A tryptophan, set in a helix beside a loop tyrosine, is the most distinctive residue of this site on the tail protein from an Aerophobetes bacterium. The site also takes in a helical face bearing methionines and glycines, and an exposed strand edge. The starting design, a 92-residue minibinder, pairs its first strand with that edge and lays its helix across the rest.

Target sequence: MATQLPTYTIQVNAFEAGALMGMIESAEDRIKPSLSGVWGQLIAMKRDIEKADGVTKNLLPNGMLEITDVDGNRIIRAPYSWEVESN

Starting design: SVSFIFYDKNGTKFIFTIEVVEGEEGEEDEEVLVEEDGNRVVYLVRVGGYSFLVTVTAEDPNVSASTVRRVYRKAKFELDEQIAHLIALLNQ

In silico complex, binder last:
């Protein structure tokens, strides 16, 4: 592995991170492996934000995702593909 | 269309439905309350070159429109994430 490409850093908010994750999930299969490093960073960022905000996610027996905030509000929605992998 | 359920801290249930509608030629992103009828509100959201109708309905018909609008605001972060994901799917 002789070649290294330069790397750069960008800053994104939570909305931009979600949009990027959706775009990567929708990308052609031939492109996805090239984005695996970015994908991993986006996943880690989302988890860090959730931890800092006190948000918990719970995959329900019926396959739906329950998201609970610190105020006790709950959202029930279909999980994204990355939300059902390797719990 | 995409739907999700919101329960407030008291257990009151609200149903969100997001529908993609025909884009109208417009100059910018916007968010406009376009219908308000008792326990139900509808917002038009234009973003990313697409238009969405977001309907929020309280299960209990006695819930006021002002409460439903407040719930829309509380769920805005998740709503924005759902819309961003829909835009990504629409662009492929």
């Amino acid at each position: 592995m002789a070649t290294q490409l330069p790397t750069y850093t960008i800053q994104v908010n939570a909305f931009e991170a979600g949009a990027l994750m959706g775009m990567i999930e929708s990308a052609e299969d031939r492109i996805k492996p090239s984005l695996s490093g970015v994908w991993g960073q986006l996943i880690a960022m989302k988890r860090d934000i959730e931890k800092a905000d006190g948000v918990t996610k719970n995959l329900l027996p019926n396959g739906m995702l329950e998201i609970t905030d610190v105020d006790g509000n709950r959202i029930i929605r279909a999980p994204y593909s990355w939300e059902v992998e390797s719990n | 269309s995409v739907s999700f359920i919101f329960y407030d801290k008291n257990g009151t249930k609200f149903i969100f439905t997001i529908e993609v509608v025909e884009g109208e030629e417009g100059e910018e992103d916007e968010e406009v309350l376009v219908e308000e009828d008792g326990n139900r509100v509808v917002y038009l959201v234009r973003v990313g070159g697409y238009s969405f109708l977001v309907t929020v309905t309280a299960e209990d018909p006695n819930v006021s429109a002002s409460t439903v609008r407040r719930v829309y605001r509380k769920a805005k972060f998740e709503l924005d994430e759902q819309i961003a994901h829909l835009i990504a799917l629409l662009n492929q």

All structures here are predicted, and each effect comes from comparing modelled interfaces, with nothing measured. Swapped residues always belong to the binder, and the residues they touch belong to the target.

The first variant has phenylalanine in place of both Glu81 and His85, on the binder's helix. Glu81 forms a salt bridge with Lys46 and rests on Tyr80, while His85 lies against Tyr80 and Trp82. Introducing the pair is predicted to raise binding. Phe81 packs against Ala17, Gly18, Met21, Lys46, Tyr80 and Trp82, and Phe85 adds Met21, Gly22 and Glu25 to the histidine's partners. Together the rings probably bury this largely nonpolar patch well enough to outweigh the lost salt bridge. This becomes the working design.

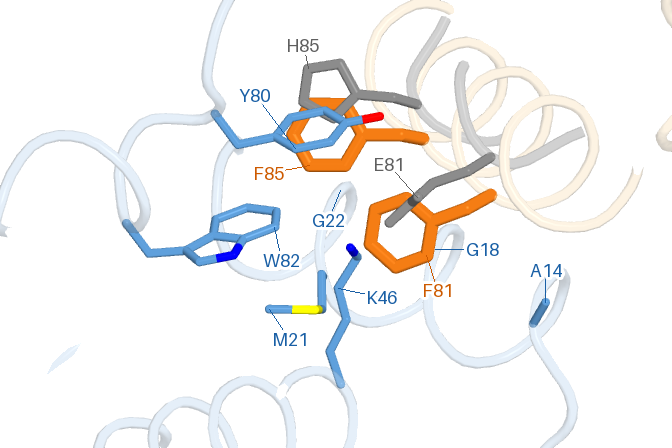
Phenylalanine in place of Glu81 and His85, with old side chains in gray, new ones in orange, and target residues including Met21, Tyr80 and Trp82 in blue. Here and below, any dashes link polar atoms that lie close in one sampled model; some don't hold up in repeat predictions, and the text doesn't count them.

Next come threonine in place of Ser3, histidine in place of Tyr50 and glycine in place of Ala88. The first two are strand positions without steady target contact; Ala88 sits against Ala19, Gly22 and Met23. Once these swaps are made, the binder is expected to grip more tightly. Gly88 only grazes the target, but the binder's Leu89 now settles on Gly22, Glu25 and Ser26. Losing the methyl group may let the helices sit closer, though its share cannot be separated. All three swaps join the working design.

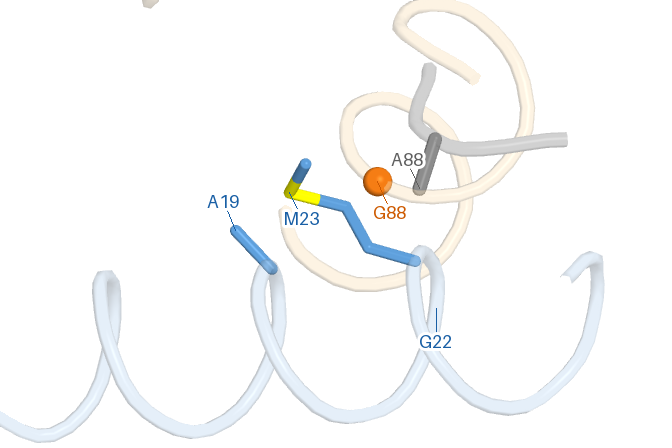
Glycine in place of Ala88, with the target's Ala19, Gly22 and Met23.

Another variant puts tyrosine in place of both Phe4 and Phe81, and asparagine in place of Gln82. Phe4 lies on Ile75 and Arg77, Phe81 occupies the aromatic patch, and Gln82 skims Arg77 and Tyr80. The model reports greatly impaired binding. Both tyrosines keep their predecessors' partners and Asn82 hydrogen-bonds to Tyr80, so the contacts explain little. Burying a hydroxyl at position 81 may be costly.

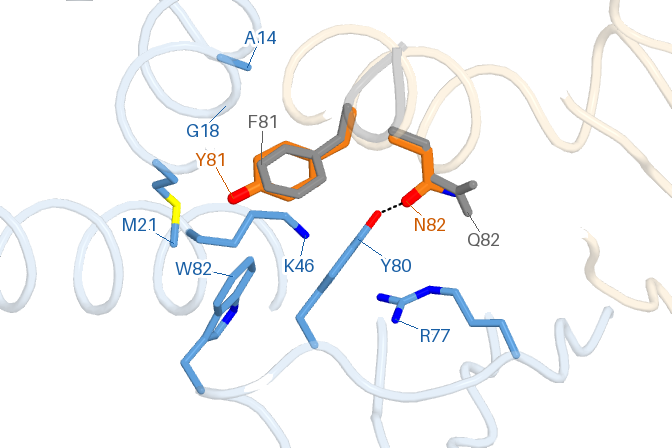
Tyrosine in place of Phe81 and asparagine in place of Gln82, near the target's Met21, Lys46, Tyr80 and Trp82.

Histidine in place of Ile5, whose backbone pairs with Ile76, comes with leucine in place of Gln82 and phenylalanine in place of Gly88, both only lightly engaged. For this binder, the combination is predicted to hinder binding severely. The strand pairing holds, Leu82 meets Tyr80, and Phe88 reaches Phe15, Ala19, Gly22 and Met23. The binder's Leu89 leaves Gly22, however, suggesting that the ring wedges the helices apart.

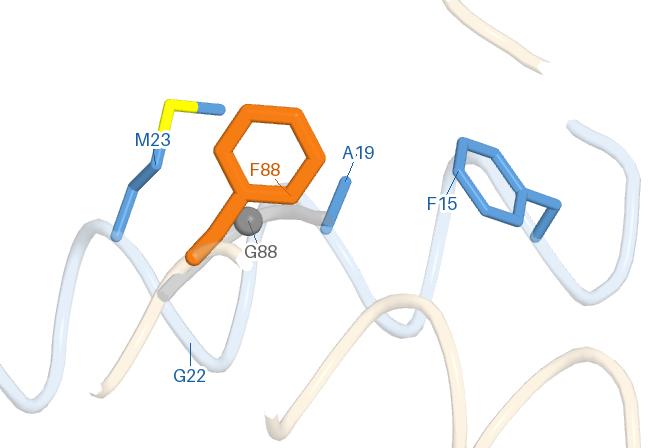
Phenylalanine in place of Gly88, with the target's Phe15, Ala19, Gly22 and Met23.

Isoleucine in place of Phe85 is combined with asparagine in place of both Gly88 and Leu89, a stretch covering the target from Trp82 across to Gly22 and Ser26. The likely effect, as computed, is much weaker binding. Ile85 keeps only Tyr80 and Trp82, and Asn89 has no steady partner. Asn88 hydrogen-bonds to Ser26 and the Gly22 backbone, apparently poor compensation for the lost nonpolar packing.

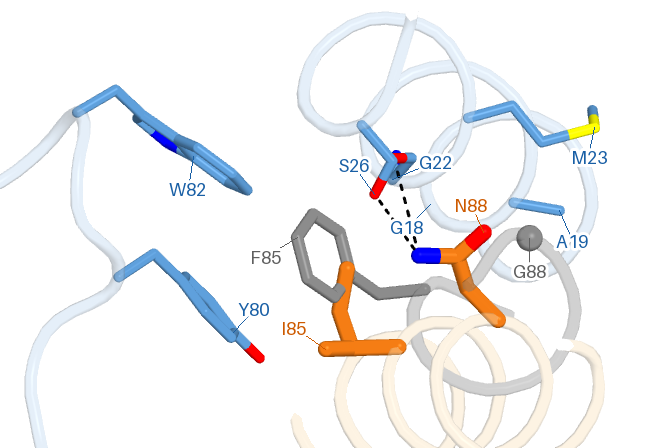
Isoleucine in place of Phe85 and asparagine in place of Gly88, near the target's Gly22, Ser26, Tyr80 and Trp82.

The next variant has aspartate in place of Phe4, arginine in place of Phe6 and tyrosine in place of Phe85. The two strand rings flank Ile75, and Phe85 spans Met21 to Trp82. The modelled complex holds together far less tightly than the working design's. Tyr85 keeps the ring's contacts and adds a hydrogen bond to Glu25. Neither charged residue covers Ile75, and Arg6 now pairs with Ile76, so a shifted strand may be the larger problem.

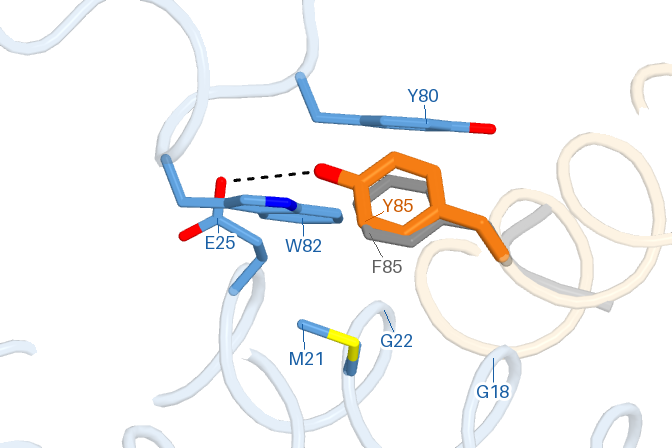
Tyrosine in place of Phe85, with the target's Met21, Glu25, Tyr80 and Trp82.

At the binder's C-terminal end, aspartate goes in place of both Leu89, which rests on Gly22, Glu25 and Ser26, and Gln92, which touches Ser26. Introducing them is predicted to leave binding essentially intact. Asp89 barely reaches the target and Asp92 has no steady contact, while the binder's Lys74 gains a salt bridge to Asp71. This end seems forgiving, but the working design stays as it is.

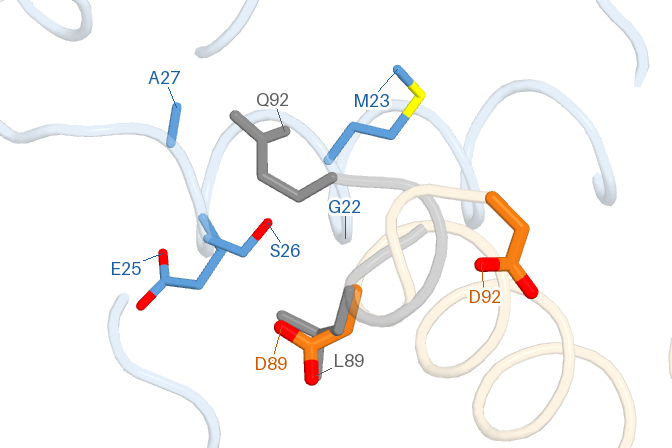
Aspartate in place of Leu89 and Gln92, near the target's Gly22, Glu25 and Ser26.

Along the helix, a variant takes asparagine in place of Lys74, lysine in place of Phe77 and arginine in place of Gly88. The originals just brush Asn73, Val55 and the surface around Gly22, respectively. With these in, the binder is expected to grip far more loosely. Lys77 forms a salt bridge with Asp53 and Arg88 hydrogen-bonds to Ser26, but the binder's Phe85 and Leu89 both lose Glu25. Bulk at 88 may again be displacing the helix.

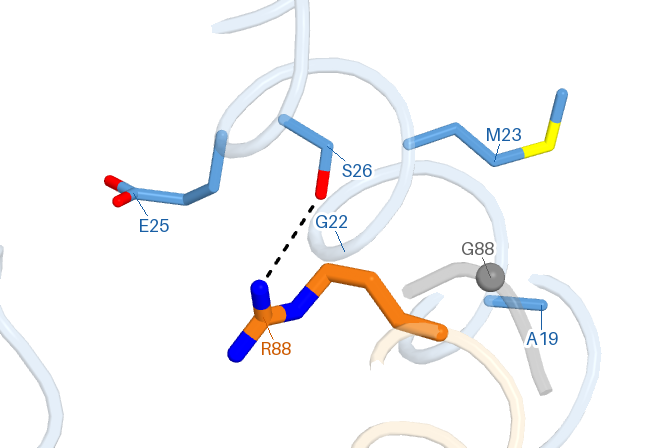
Arginine in place of Gly88, with the target's Gly22, Met23 and Ser26.

Histidine in place of Lys9, a loop residue with a backbone hydrogen bond to Asn73, is paired with threonine in place of Phe85, the ring between Met21 and Trp82. The model gives sharply impaired binding. His9 preserves the hydrogen bond, whereas Thr85 reaches only Tyr80. The small polar side chain probably leaves the patch underfilled.

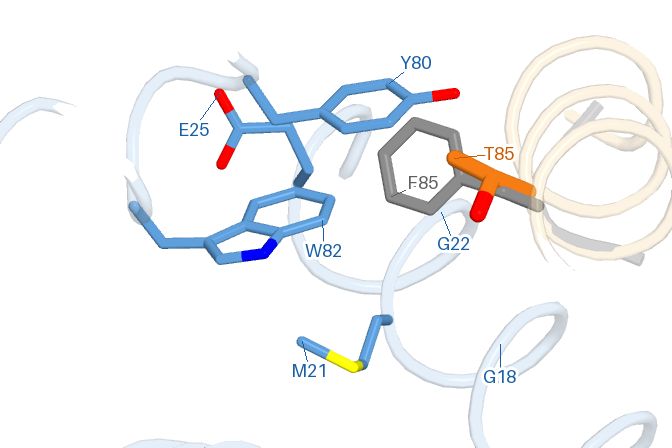
Threonine in place of Phe85, with the target's Met21, Gly22, Tyr80 and Trp82.

Leucine in place of Phe4, which packs on Ile75 and Arg77, accompanies valine in place of Gln92, the neighbor of Ser26. For this binder, the pair is computed to be roughly neutral. Leu4 keeps both partners, and Val92 makes no steady contact. Position 4 seems content with a nonpolar side chain that lacks a ring. Neither swap is carried forward.

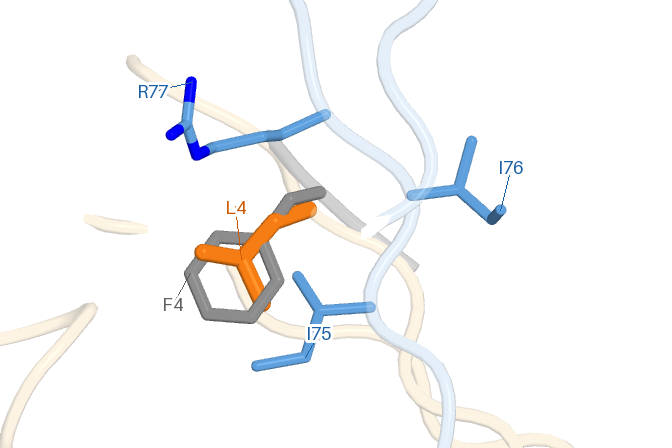
Leucine in place of Phe4, with the target's Ile75, Ile76 and Arg77.

Lysine now goes in place of both Glu78 and Phe85, with serine in place of Ala84. Glu78 rests on Ile75 and forms a salt bridge with Arg77, Ala84 touches Phe15 and Gly18, and Phe85 covers the aromatic patch. The expected effect is that binding gets much weaker. Ser84 keeps its partners, but Lys78 loses Arg77. Lys85 pairs with Glu25 while giving up Met21 and Gly22, so charge looks a poor substitute for the ring's flat surface.

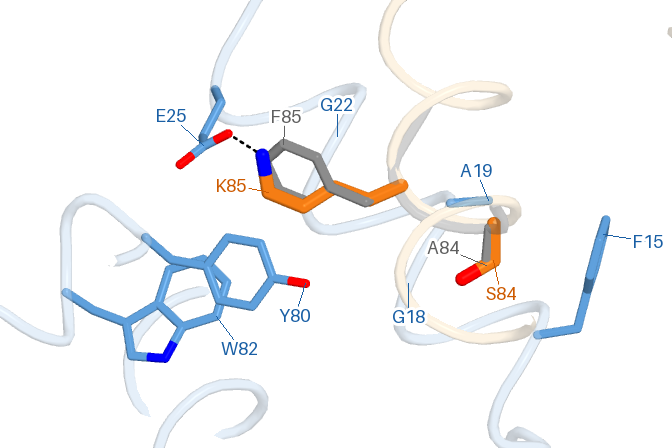
Lysine in place of Phe85 and serine in place of Ala84, near the target's Phe15, Gly18, Glu25 and Trp82.

Another variant has leucine in place of both Phe4 and Phe85, and tyrosine in place of Phe81, altering the cover on Ile75 and both rings beside Trp82. Its complex is predicted to be far less tightly bound. Leu4 retains only Arg77, Tyr81 keeps the same partners, and Leu85 misses Gly22 and Glu25. Since leucine at 4 was tolerated earlier, the helix swaps are the likelier cause.

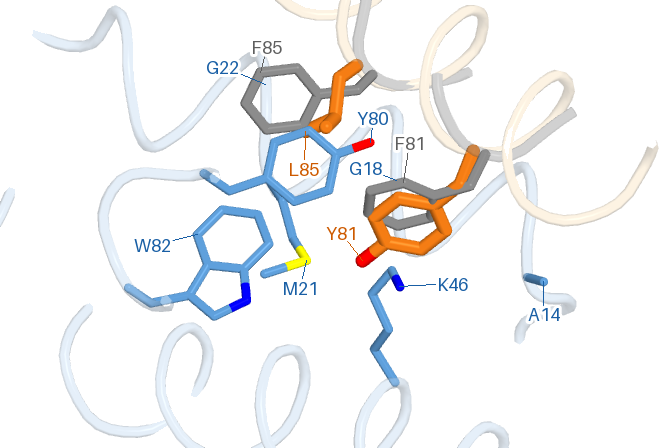
Tyrosine in place of Phe81 and leucine in place of Phe85, with the target's Met21, Gly22, Tyr80 and Trp82.

Next are leucine in place of Glu78, aspartate in place of Phe81 and arginine in place of Leu89. These positions contact Ile75 and Arg77, the patch around Met21, and the surface near Ser26, respectively. Introducing the set is predicted to lower binding. Leu78 keeps only Ile75, and Arg89 only Gly22. Asp81 trades the ring's packing for a salt bridge to Lys46 and a hydrogen bond to Tyr80, which may cushion the loss.

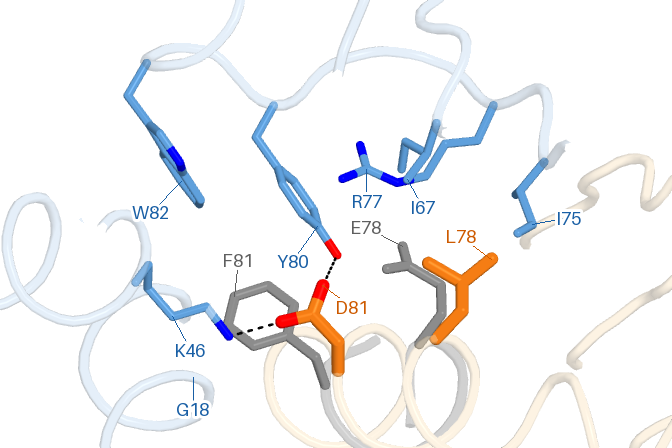
Aspartate in place of Phe81 and leucine in place of Glu78, near the target's Lys46, Ile75, Arg77 and Tyr80.

Glutamate in place of Phe6 comes with lysine in place of Phe77 and glutamine in place of Phe85. Phe6 lies on Asn73 and Ile75, Phe77 grazes Val55, and Phe85 bridges Met21 and Trp82. Once these are made, the modelled grip is far looser. Glu6 keeps Ile75, Lys77 pairs with Asp53, and Gln85 hydrogen-bonds to Glu25 but loses Met21 and Trp82. New polar links again seem unable to repay lost aromatic packing.

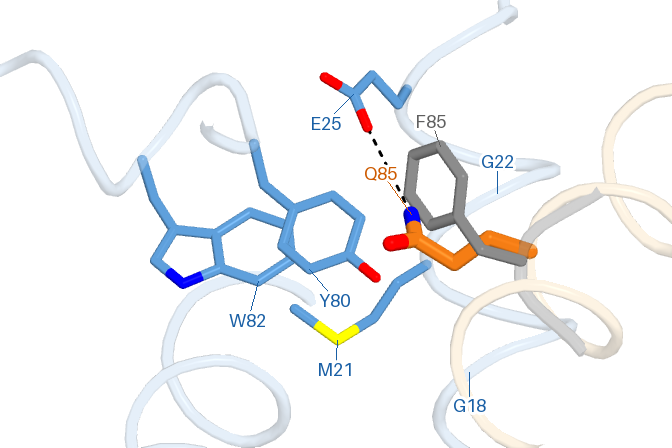
Glutamine in place of Phe85, with the target's Gly18, Met21, Glu25 and Tyr80.

A further variant carries valine in place of Phe77, isoleucine in place of Phe85 and tyrosine in place of Gly88. Of the originals, only Phe85 packs firmly, against Trp82 and its neighbors. The model returns heavily impaired binding. Val77 has no steady contact, Ile85 holds only Tyr80, and Tyr88 lands on Gly22, Met23 and Ser26 as the binder's Leu89 comes away. Moving the ring a turn along the helix apparently spoils the fit.

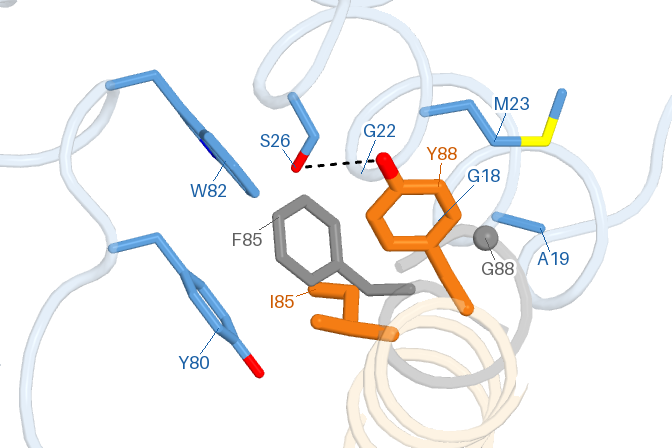
Isoleucine in place of Phe85 and tyrosine in place of Gly88, near the target's Gly22, Met23, Ser26 and Tyr80.

Leucine is then tried in place of Ile5, Glu78 and Phe81, which respectively pair with Ile76, bridge to Arg77 and pack between Gly18 and Trp82. For this binder, that is predicted to hinder binding greatly. Leu5 maintains the strand pairing, but Leu78 loses Arg77 and Leu81 touches only Ala14. Leucine at 81 seems to offer neither the ring's fit nor an acid's link to Lys46.

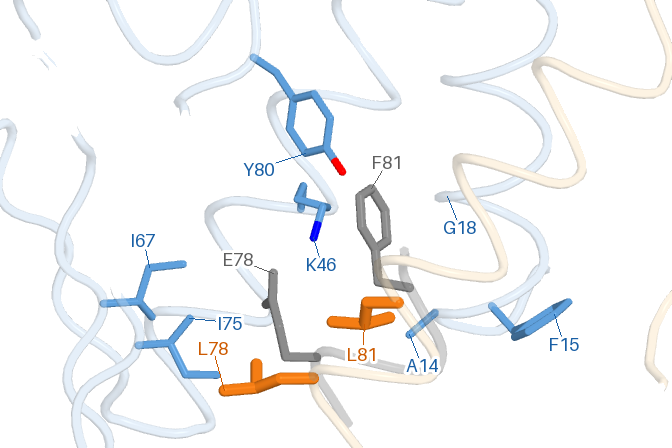
Leucine in place of Phe81 and Glu78, with the target's Ala14, Lys46, Ile75 and Tyr80.

Serine in place of Asp8, which skims Gly72 and Asn73, is paired with valine in place of Gly88, which skims the target's helix. The computed effect is much weaker binding. Ser8 sits much as the aspartate did, while Val88 presses on Ala19 and Gly22, and the binder's Leu89 loses Gly22 and Glu25. Even a modest branched side chain appears too much at 88.

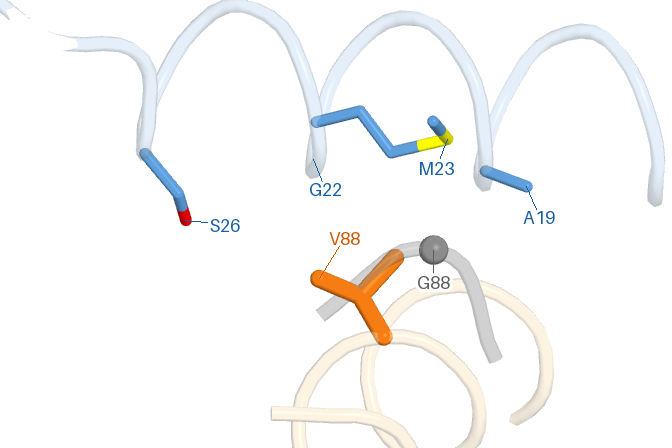
Valine in place of Gly88, with the target's Ala19, Gly22, Met23 and Ser26.

Tryptophan in place of Glu78, the partner of Ile75 and Arg77, comes with aspartate in place of Phe81, the ring beside Met21 and Tyr80. This complex is predicted to hold about as tightly as the working design's. Trp78 spreads over Val55, Ile67 and Ile75, and Asp81 again bonds to Lys46 and Tyr80. The tryptophan's broad packing may offset the ring lost at 81. The working design is unchanged.

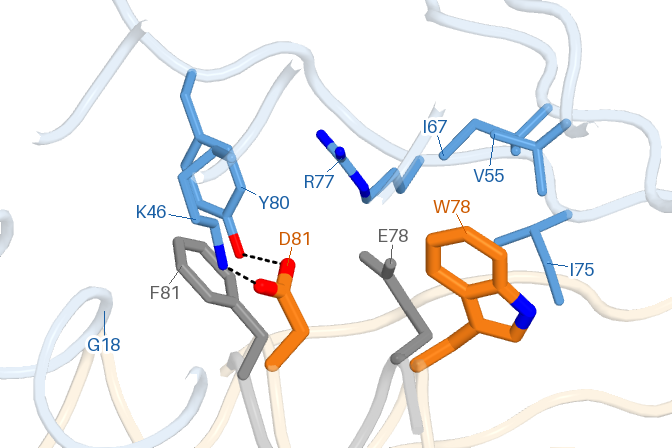
Aspartate in place of Phe81 and tryptophan in place of Glu78, near the target's Lys46, Val55, Ile67 and Ile75.

The best design overall is therefore the second variant, with Thr3, His50, Phe81, Phe85 and Gly88. Its interface is modelled with confidence, and it is predicted to bind far better than the start.

Final design: SVTFIFYDKNGTKFIFTIEVVEGEEGEEDEEVLVEEDGNRVVYLVRVGGHSFLVTVTAEDPNVSASTVRRVYRKAKFELDFQIAFLIGLLNQ

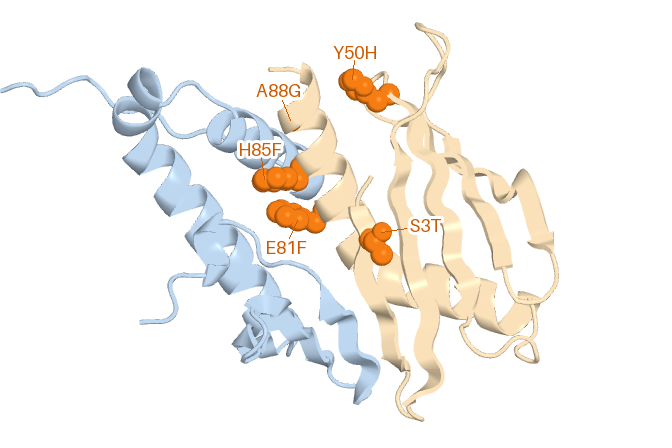
The final complex, with the target in pale blue, the binder in pale orange and side chains that differ from the start as orange spheres.

The predictions favor a binder that pairs a strand with the target's Arg74 and Ile76 and sets aromatic rings into the patch formed by Met21, Tyr80 and Trp82. Phenylalanine at binder position 85 looks especially important, since every variant replacing it fares far worse, though always alongside other swaps. Position 81 also favors phenylalanine; aspartate facing the target's Lys46 keeps pace when accompanied by tryptophan at 78. Otherwise, glutamate at 78 suits the target's Arg77. Binder positions 4 and 6 are best kept nonpolar over the target's Ile75, with leucine acceptable at 4, while 89 and 92 are more permissive.

Position 88, facing the target's Gly22, should stay tiny, with glycine favored. The predictions argue against bulk there, against tyrosine or leucine at 81, and against giving up the ring at 85 for a hydrogen bond or salt bridge.